Side chains at the interface of a minibinder and dihydroneopterin aldolase

The starting design is a 68-residue minibinder whose three helices sit against a loop-rich surface of its target, 7,8-dihydroneopterin aldolase from Gemella. All structures and binding outcomes here are computed predictions, with nothing measured in an experiment.

Target sequence: METKLFIDGLEVFSNHGLFAEEKKLGQKFIFDIECLVDYSRAIVSDEMVDSVSYADIADVIYKTSIENTFNLLERLAGEVVKNIFNTFPEVKEIKLAINKPAAPIKYHFKECGVKLLITRKEYESL

Starting design: GWIRRFFYRKKGNSKSLLVMHLKRYIKNVVFYIRNLIDIGSKKAKKETKEYRKLLKALQDLLQEVLSQ

Computed backbone of the complex, before any changes:
């Protein structure tokens, strides 16, 4: 049995971006995260200690985003991965997407951003 | 100012691109103002005032672009 926690569409206003104007204006970033966590025991026990709170995962993402100003979404994604793995030892794998709906590019687009999939073992070997 | 320079020189070569970028930035500012109002602290109220000025500047620029 494979068990996962997820949050889709977590919206955080932050100042990440390469342009000085982006850092000054700020913009909305949208996080989708999927965490591989063995909560098979919680299926039966109904105990919070047998799982990980997705509210706590959201708090880590929010704090990471508002407490930093990065140039690249890749760098933000890396910091989110670091903070999730370091905060929740139960998390074995992270699938993360960061969408930047107001990206200042000279094309019409629906969405753009970064996506990654990383295991704890891969993270530890960086 | 710097708002006009950002949207005209760095982002868009066409009216439709300028409109898209301005609308998305306005949407982001509205989202943040709502969040600040929900917080309601003294600091959040002060920041709300600054972002309302920014919102007006963006809306004025959008109207200017639409009138061209």
């Amino acid at each position: 049995m494979e068990t996962k926690l997820f949050i889709d569409g977590l919206e955080v206003f932050s100042n990440h971006g390469l342009f000085a104007e982006e850092k000054k204006l700020g913009q909305k970033f949208i996080f989708d995260i999927e965490c591989l966590v063995d909560y098979s025991r919680a299926i039966v026990s109904d105990e919070m200690v047998d799982s990980v709170s997705y509210a706590d995962i959201a708090d880590v993402i929010y704090k990471t985003s508002i407490e930093n100003t990065f140039n690249l979404l890749e760098r933000l994604a890396g910091e989110v991965v670091k903070n999730i793995f370091n905060t929740f030892p139960e998390v074995k794998e992270i699938k993360l997407a960061i969408n930047k709906p107001a990206a200042p590019i000279k094309y019409h687009f629906k969405e753009c951003g970064v996506k990654l999939l990383i295991t704890r073992k891969e993270y530890e070997s960086l | 100012g710097w708002i006009r320079r950002f949207f005209y020189r760095k982002k868009g070569n066409s009216k439709s691109l300028l409109v898209m970028h301005l609308k998305r930035y306005i949407k982001n500012v509205v989202f943040y103002i709502r969040n600040l109002i929900d917080i309601g602290s003294k600091k959040a109220k002060k920041e709300t005032k600054e972002y309302r000025k920014l919102l007006k500047a963006l809306q004025d620029l959008l109207q200017e672009v639409l009138s061209q």

In the binder's first helix, W2 and F6 cover a target patch formed by F19, E21, K24 and L25. The second helix follows the target loop from P101 to F109, then reaches target F13 with F31 and Y32. The third contributes Y51 and L54 beside target L25. Each mutant is made from the running best and compared with it, beginning with this design.

What's the likely effect of Y25L+Y51R? Likely a large loss in binding. Originally, binder Y25 rests against target L25 and A102, while Y51 meets target F13 and hydrogen-bonds to the L25 backbone. With both rings replaced, the binder cannot be placed reliably, so there are no new contacts to inspect and neither substitution can be blamed alone. The start remains the running best.

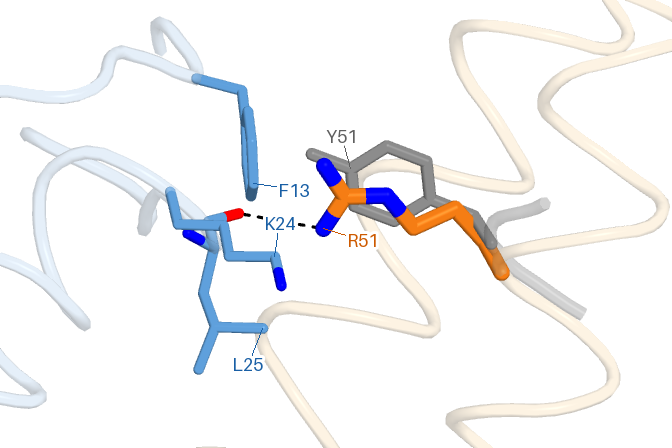
Y51R near target F13, K24 and L25, with the old side chain gray, the new one orange and target residues blue. Here and below, any dashes link polar atoms that lie close in one sampled model; a bond that most other predictions lack is treated as absent in the text.

Does H21S+Y51T improve complementarity at the interface? No, predicted binding worsens sharply, and the pair is dropped. H21, in the binder's second helix, lies against target P104 and hydrogen-bonds to the I105 backbone. Serine and threonine may be too short to reach the partners of H21 and Y51, but the mutant's position is too uncertain to confirm this.

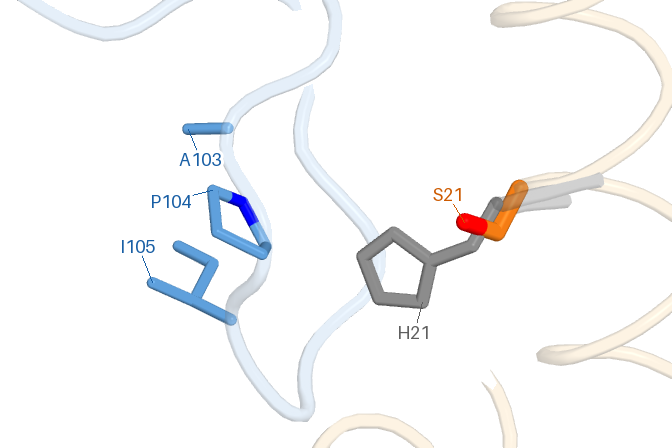
H21S beside target A103, P104 and I105.

Does K10I+K11F represent an improvement in binding? Yes, a large predicted improvement. In the first helix, I10 keeps the lysine's contact with target F19 and adds P104, while F11 extends from target P104 to I105 and K106. Binder H21 gains a hydrogen bond to the target Y107 backbone, though M20 leaves target F109. Nonpolar side chains probably suit this largely hydrophobic patch better than two charged ones. Both substitutions enter the running best.

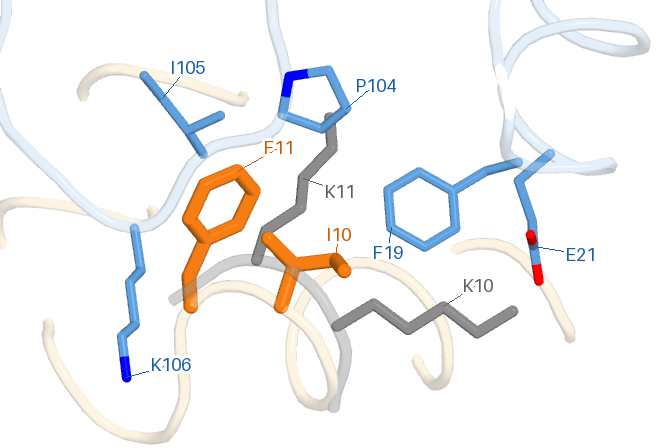
K10I+K11F with target F19, P104, I105 and K106.

What does Y25Q+K27D mean for binding? Enhanced binding is predicted, and both second-helix substitutions carry forward. Q25 gives up the tyrosine's contact with target A102, stays against L25 and hydrogen-bonds to the G26 backbone. Binder position 27 has no lasting contact before or after. The new bond is a plausible cause, but the charge reversal could also help this lysine-rich binder.

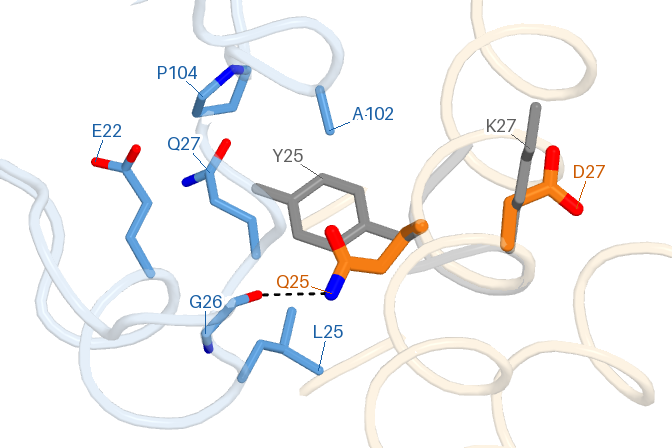
Y25Q+K27D near target L25, G26, Q27 and A102.

What's the likely effect of M20F+Y32R? Likely no real change, so neither is kept. In the second helix, F20 meets target H108 and F109 as methionine does, and R32 takes the tyrosine's place against target F13. Both sites seem able to accept another large side chain, although opposing effects could be cancelling.

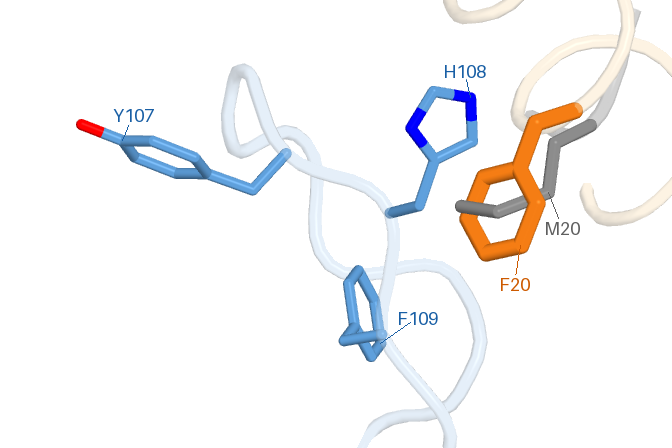
M20F beside target Y107, H108 and F109.

Does W2R improve the fit to the target? No, modelled binding worsens, and W2 stays. The tryptophan spans target E21, K24 and L25. Arginine forms a salt bridge with E21 but brings its positive charge close to K24, and binder Q25 and Y51 lose their packing against target L25. The ion pair apparently cannot repay the lost packing and the repulsion.

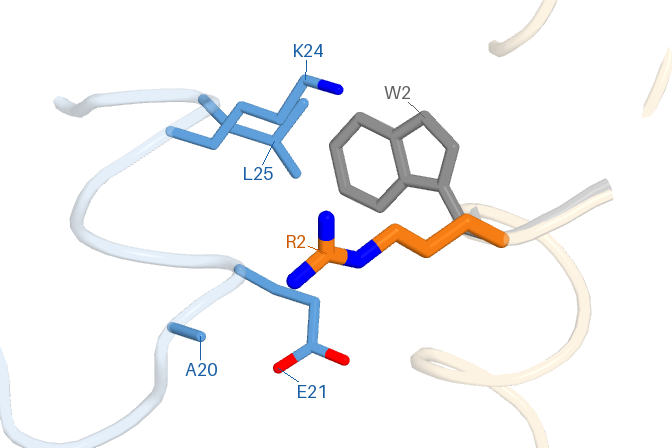
W2R among target E21, K24 and L25.

Is F11Y an improvement in binding? No, predicted binding is neither better nor worse, and F11 is retained. Tyrosine covers the same target residues, P104, I105 and K106, and its hydroxyl finds no hydrogen-bond partner on the target. The two rings appear to do the same job.

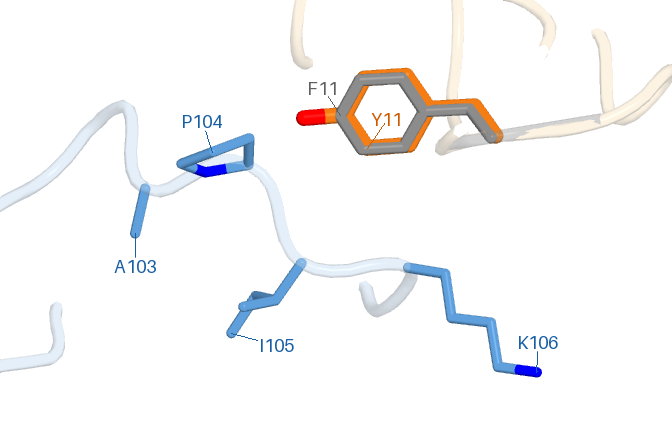
F11Y against target P104, I105 and K106.

What is the binding consequence of F11L? Essentially unaltered binding is expected, so F11 again stays. Leucine only grazes target I105 and K106 and no longer reaches P104, while binder F7 picks up target L25. Full coverage by a ring therefore seems unnecessary at position 11, where three fairly hydrophobic side chains perform alike.

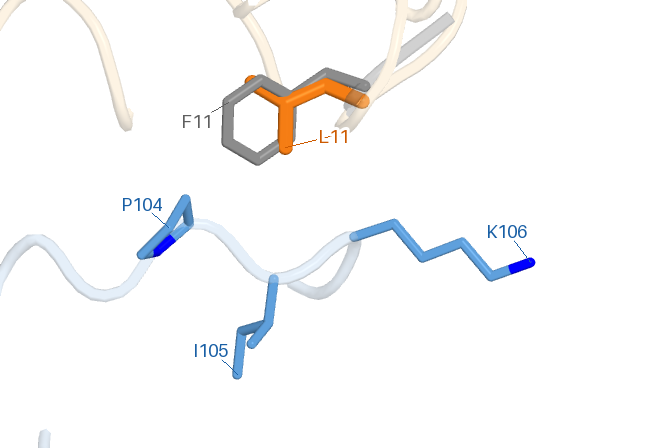
F11L near target P104, I105 and K106.

What is F6R+Y51T likely to do? It likely causes a large loss in binding, and is set aside. Binder F6 touches target F19, E21 and P104, but R6 keeps only E21. T51 makes no stable contact, giving up target F13, L25 and the backbone hydrogen bond. Binder I10 also leaves target F19. Removing aromatic packing from two helices at once probably explains the size of the drop.

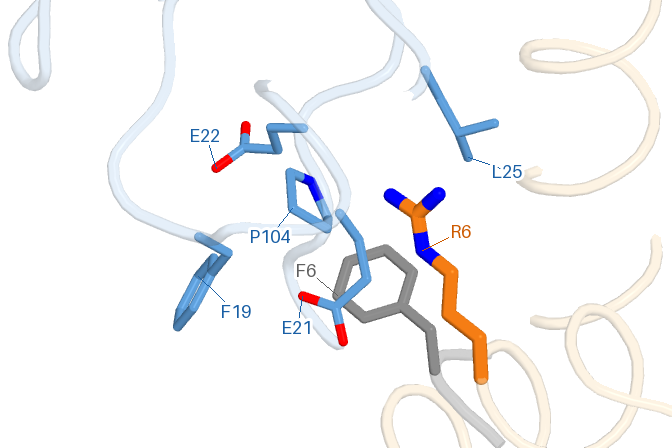
F6R with target F19, E21, L25 and P104.

Does S16Y+Y32M improve complementarity? No, computed binding worsens greatly, and the running best stands. In the second helix, Y16 leans on target H108 but loses the serine's hydrogen bond to it. M32 still meets target F13, while binder Y51 loses both its packing and its hydrogen bond at target L25. This mutant alone cannot tell us which loss matters.

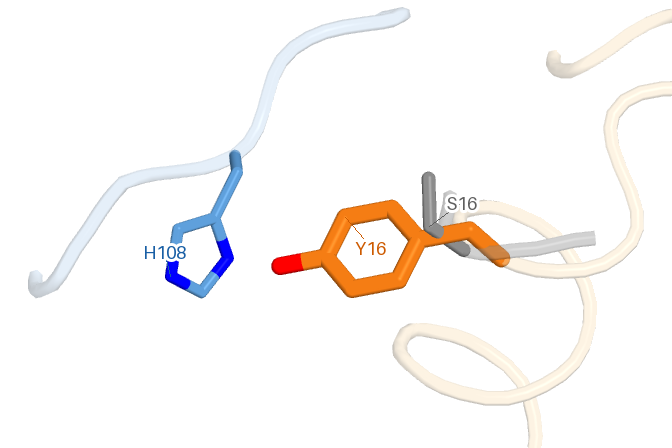
S16Y beside target H108.

Does Y32E represent an improvement? No, binding is predicted to be about the same, and Y32 stays. Glutamate still lies against target F13, presumably through its methylene groups. Binder Y51 loses the same contacts with target L25 as in the previous mutant, here without evident cost. That points toward S16Y as the cause of the earlier drop, without proving it.

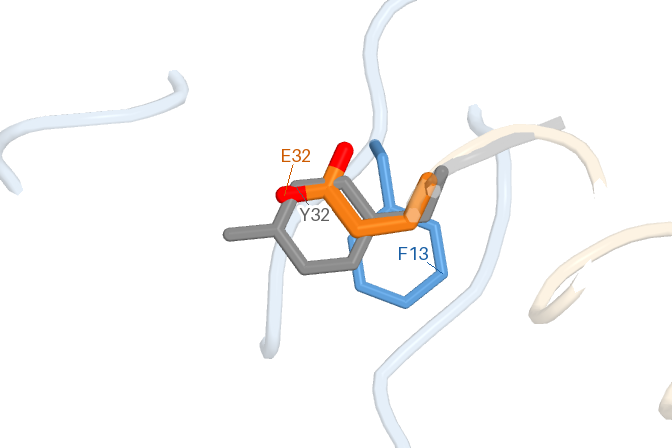
Y32E beside target F13.

How does N28S affect binding? Predicted binding is enhanced, and S28 joins the running best. This second-helix serine keeps the asparagine's contacts with target Q27 and K28, adds F13 and hydrogen-bonds to the K28 backbone. Nearby, binder D27 gains a salt bridge with target K28, R24 settles against target P101, and F31 reaches target V12. The helix seems to seat more snugly as a whole.

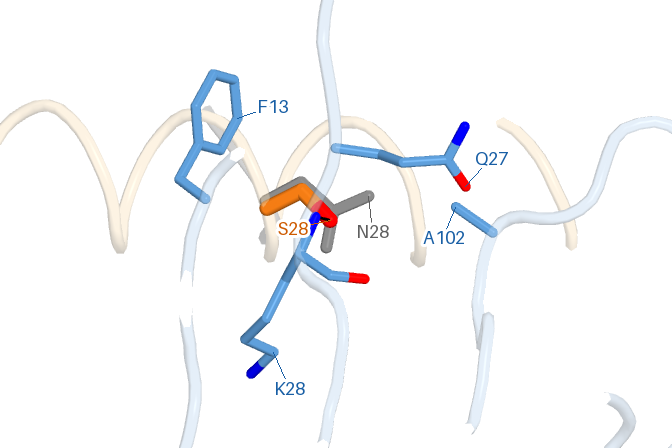
N28S among target F13, Q27 and K28.

What's the likely effect of F31G+Y32R? Likely a loss in binding, so the pair is dropped. Binder F31 covers the target strand residues E11, V12, F13 and K28, and glycine holds none of them. R32 still touches target F13. Since arginine is tolerated there in an earlier pair, F31G is the likelier cause, removing a broad ring and perhaps loosening the helix.

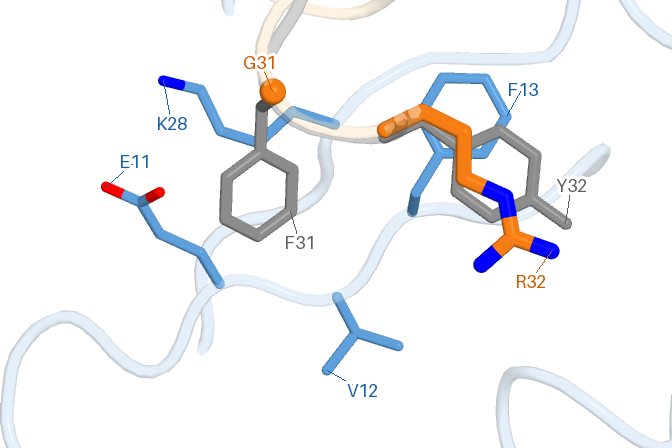
F31G+Y32R over target E11, V12, F13 and K28.

Does F6S make the interface more complementary? No, predicted binding worsens, and F6 is kept. Serine hydrogen-bonds to target E21 but loses the ring's contacts with F19 and P104. Binder W2, I3 and I10 also shed packing. An exposed hydrogen bond competes with water and is probably a poor trade for covering this hydrophobic surface.

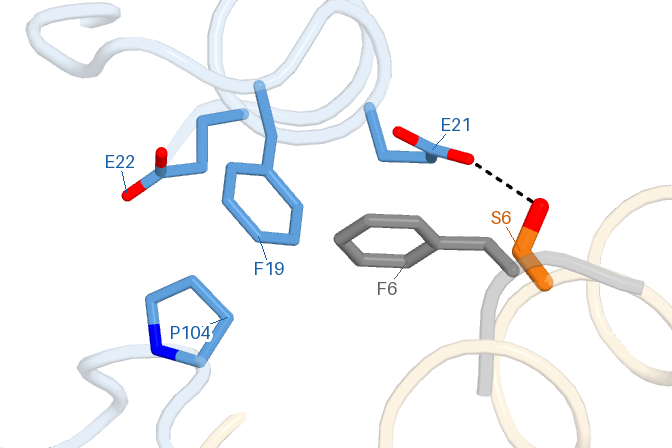
F6S near target F19, E21 and P104.

Is S16L+Q25L an improvement? No, it is a predicted regression and goes no further. Binder L16 loses hold of target H108. The leucine at binder position 25 merely brushes target L25, G26, Q27 and A102, without the glutamine's bond to the G26 backbone. Leucine side chains cannot hydrogen-bond, which plausibly explains the loss, though the share of each site is unknown.

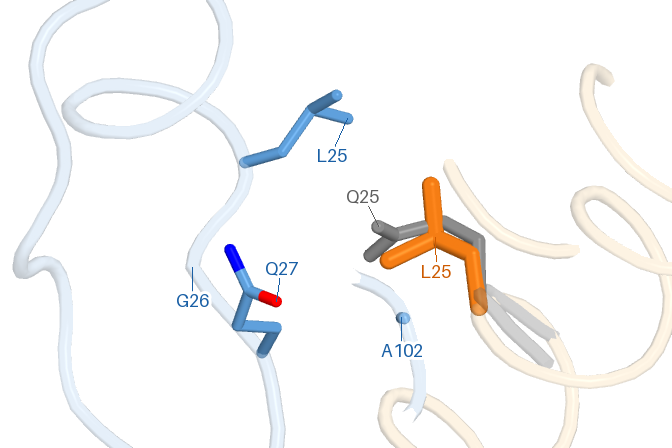
Q25L near target L25, G26, Q27 and A102.

What does F6Y+L17F do to binding? Modelled binding is about unaltered, and neither substitution is adopted. Y6 keeps target F19 and E21 while exchanging P104 for L25. In the second helix, F17 meets target K106, Y107 and H108 just as leucine does. Keeping a ring at 6 and hydrophobic bulk at 17 appears to preserve what matters.

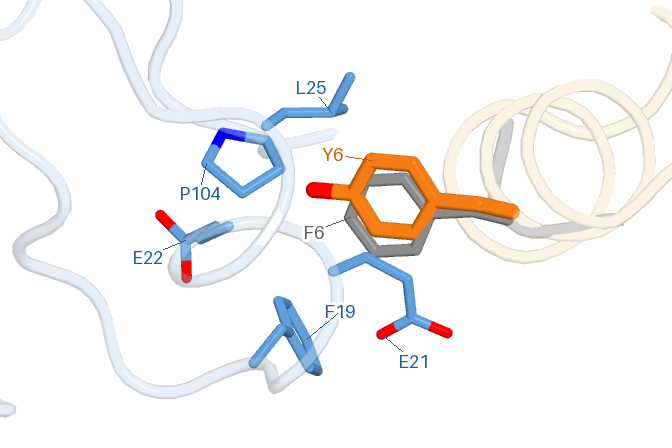
F6Y with target F19, E21, L25 and P104.

What's the likely result of S28D+Y32E? Likely no real change, leaving the running best in place. D28 reproduces the serine's contacts, including the bond to the target K28 backbone, and E32 stays on target F13. Binder D27 loses its salt bridge, while F6, L54 and L58 gain contact with target L25, so these shifts may offset each other.

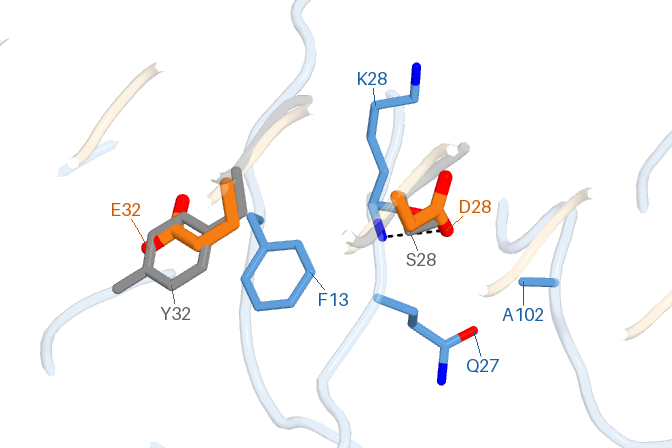
S28D+Y32E near target F13, Q27 and K28.

Does F6R on its own improve the fit? No, predicted binding worsens, and F6 remains. Arginine makes a salt bridge with target E21 but abandons F19 and P104, and binder I10 also loses target F19. As with serine, a polar link seems unable to replace the ring. The drop is smaller than for F6R+Y51T, suggesting that Y51T adds its own cost, although the two backgrounds differ at position 28.

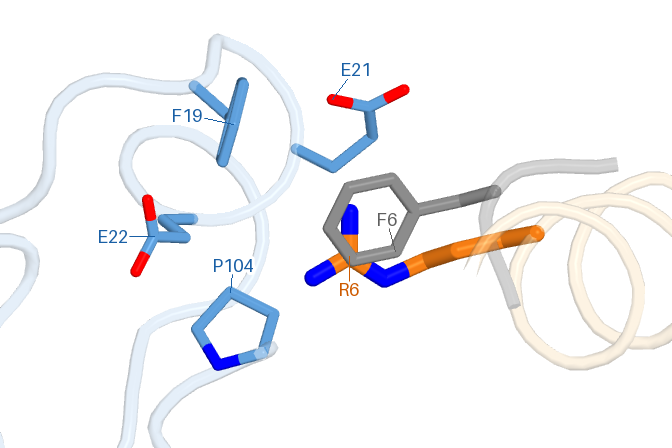
F6R beside target F19, E21, E22 and P104.

The best design overall carries K10I+K11F+Y25Q+K27D+N28S. It is predicted to bind far better than the start, with a confidently modelled interface.

Final design: GWIRRFFYRIFGNSKSLLVMHLKRQIDSVVFYIRNLIDIGSKKAKKETKEYRKLLKALQDLLQEVLSQ

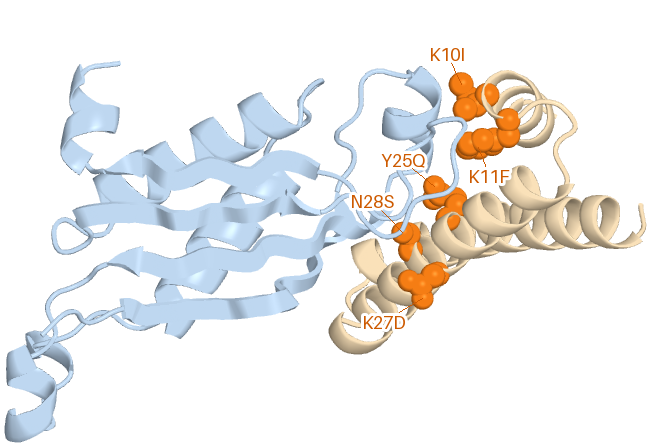
The whole final complex, with the target pale blue, the binder pale orange and side chains that differ from the start as orange spheres.

Against this target, the predictions favor a hydrophobic face on the binder's first helix: tryptophan at 2 over target E21, K24 and L25, an aromatic ring at 6 against target F19, and nonpolar residues at 10 and 11 by target P104 and I105. They also favor keeping F31 and Y51 around target F13, though that evidence comes from paired substitutions.

Along the second helix, they favor polar side chains that reach specific partners: S16 for target H108, Q25 for the target G26 backbone, and serine or perhaps aspartate at 28 for the target K28 backbone, with binder D27 nearby. Binder H21 and R24 bond to the backbone of the target's P101 to F109 loop, although neither is tested alone. Position 32 is permissive, and 17 and 20 appear to accept phenylalanine. The predictions argue against trading the rings at 2 or 6 for a polar link to target E21, stripping the rings from 31 or 51, and placing a bulky residue at 16.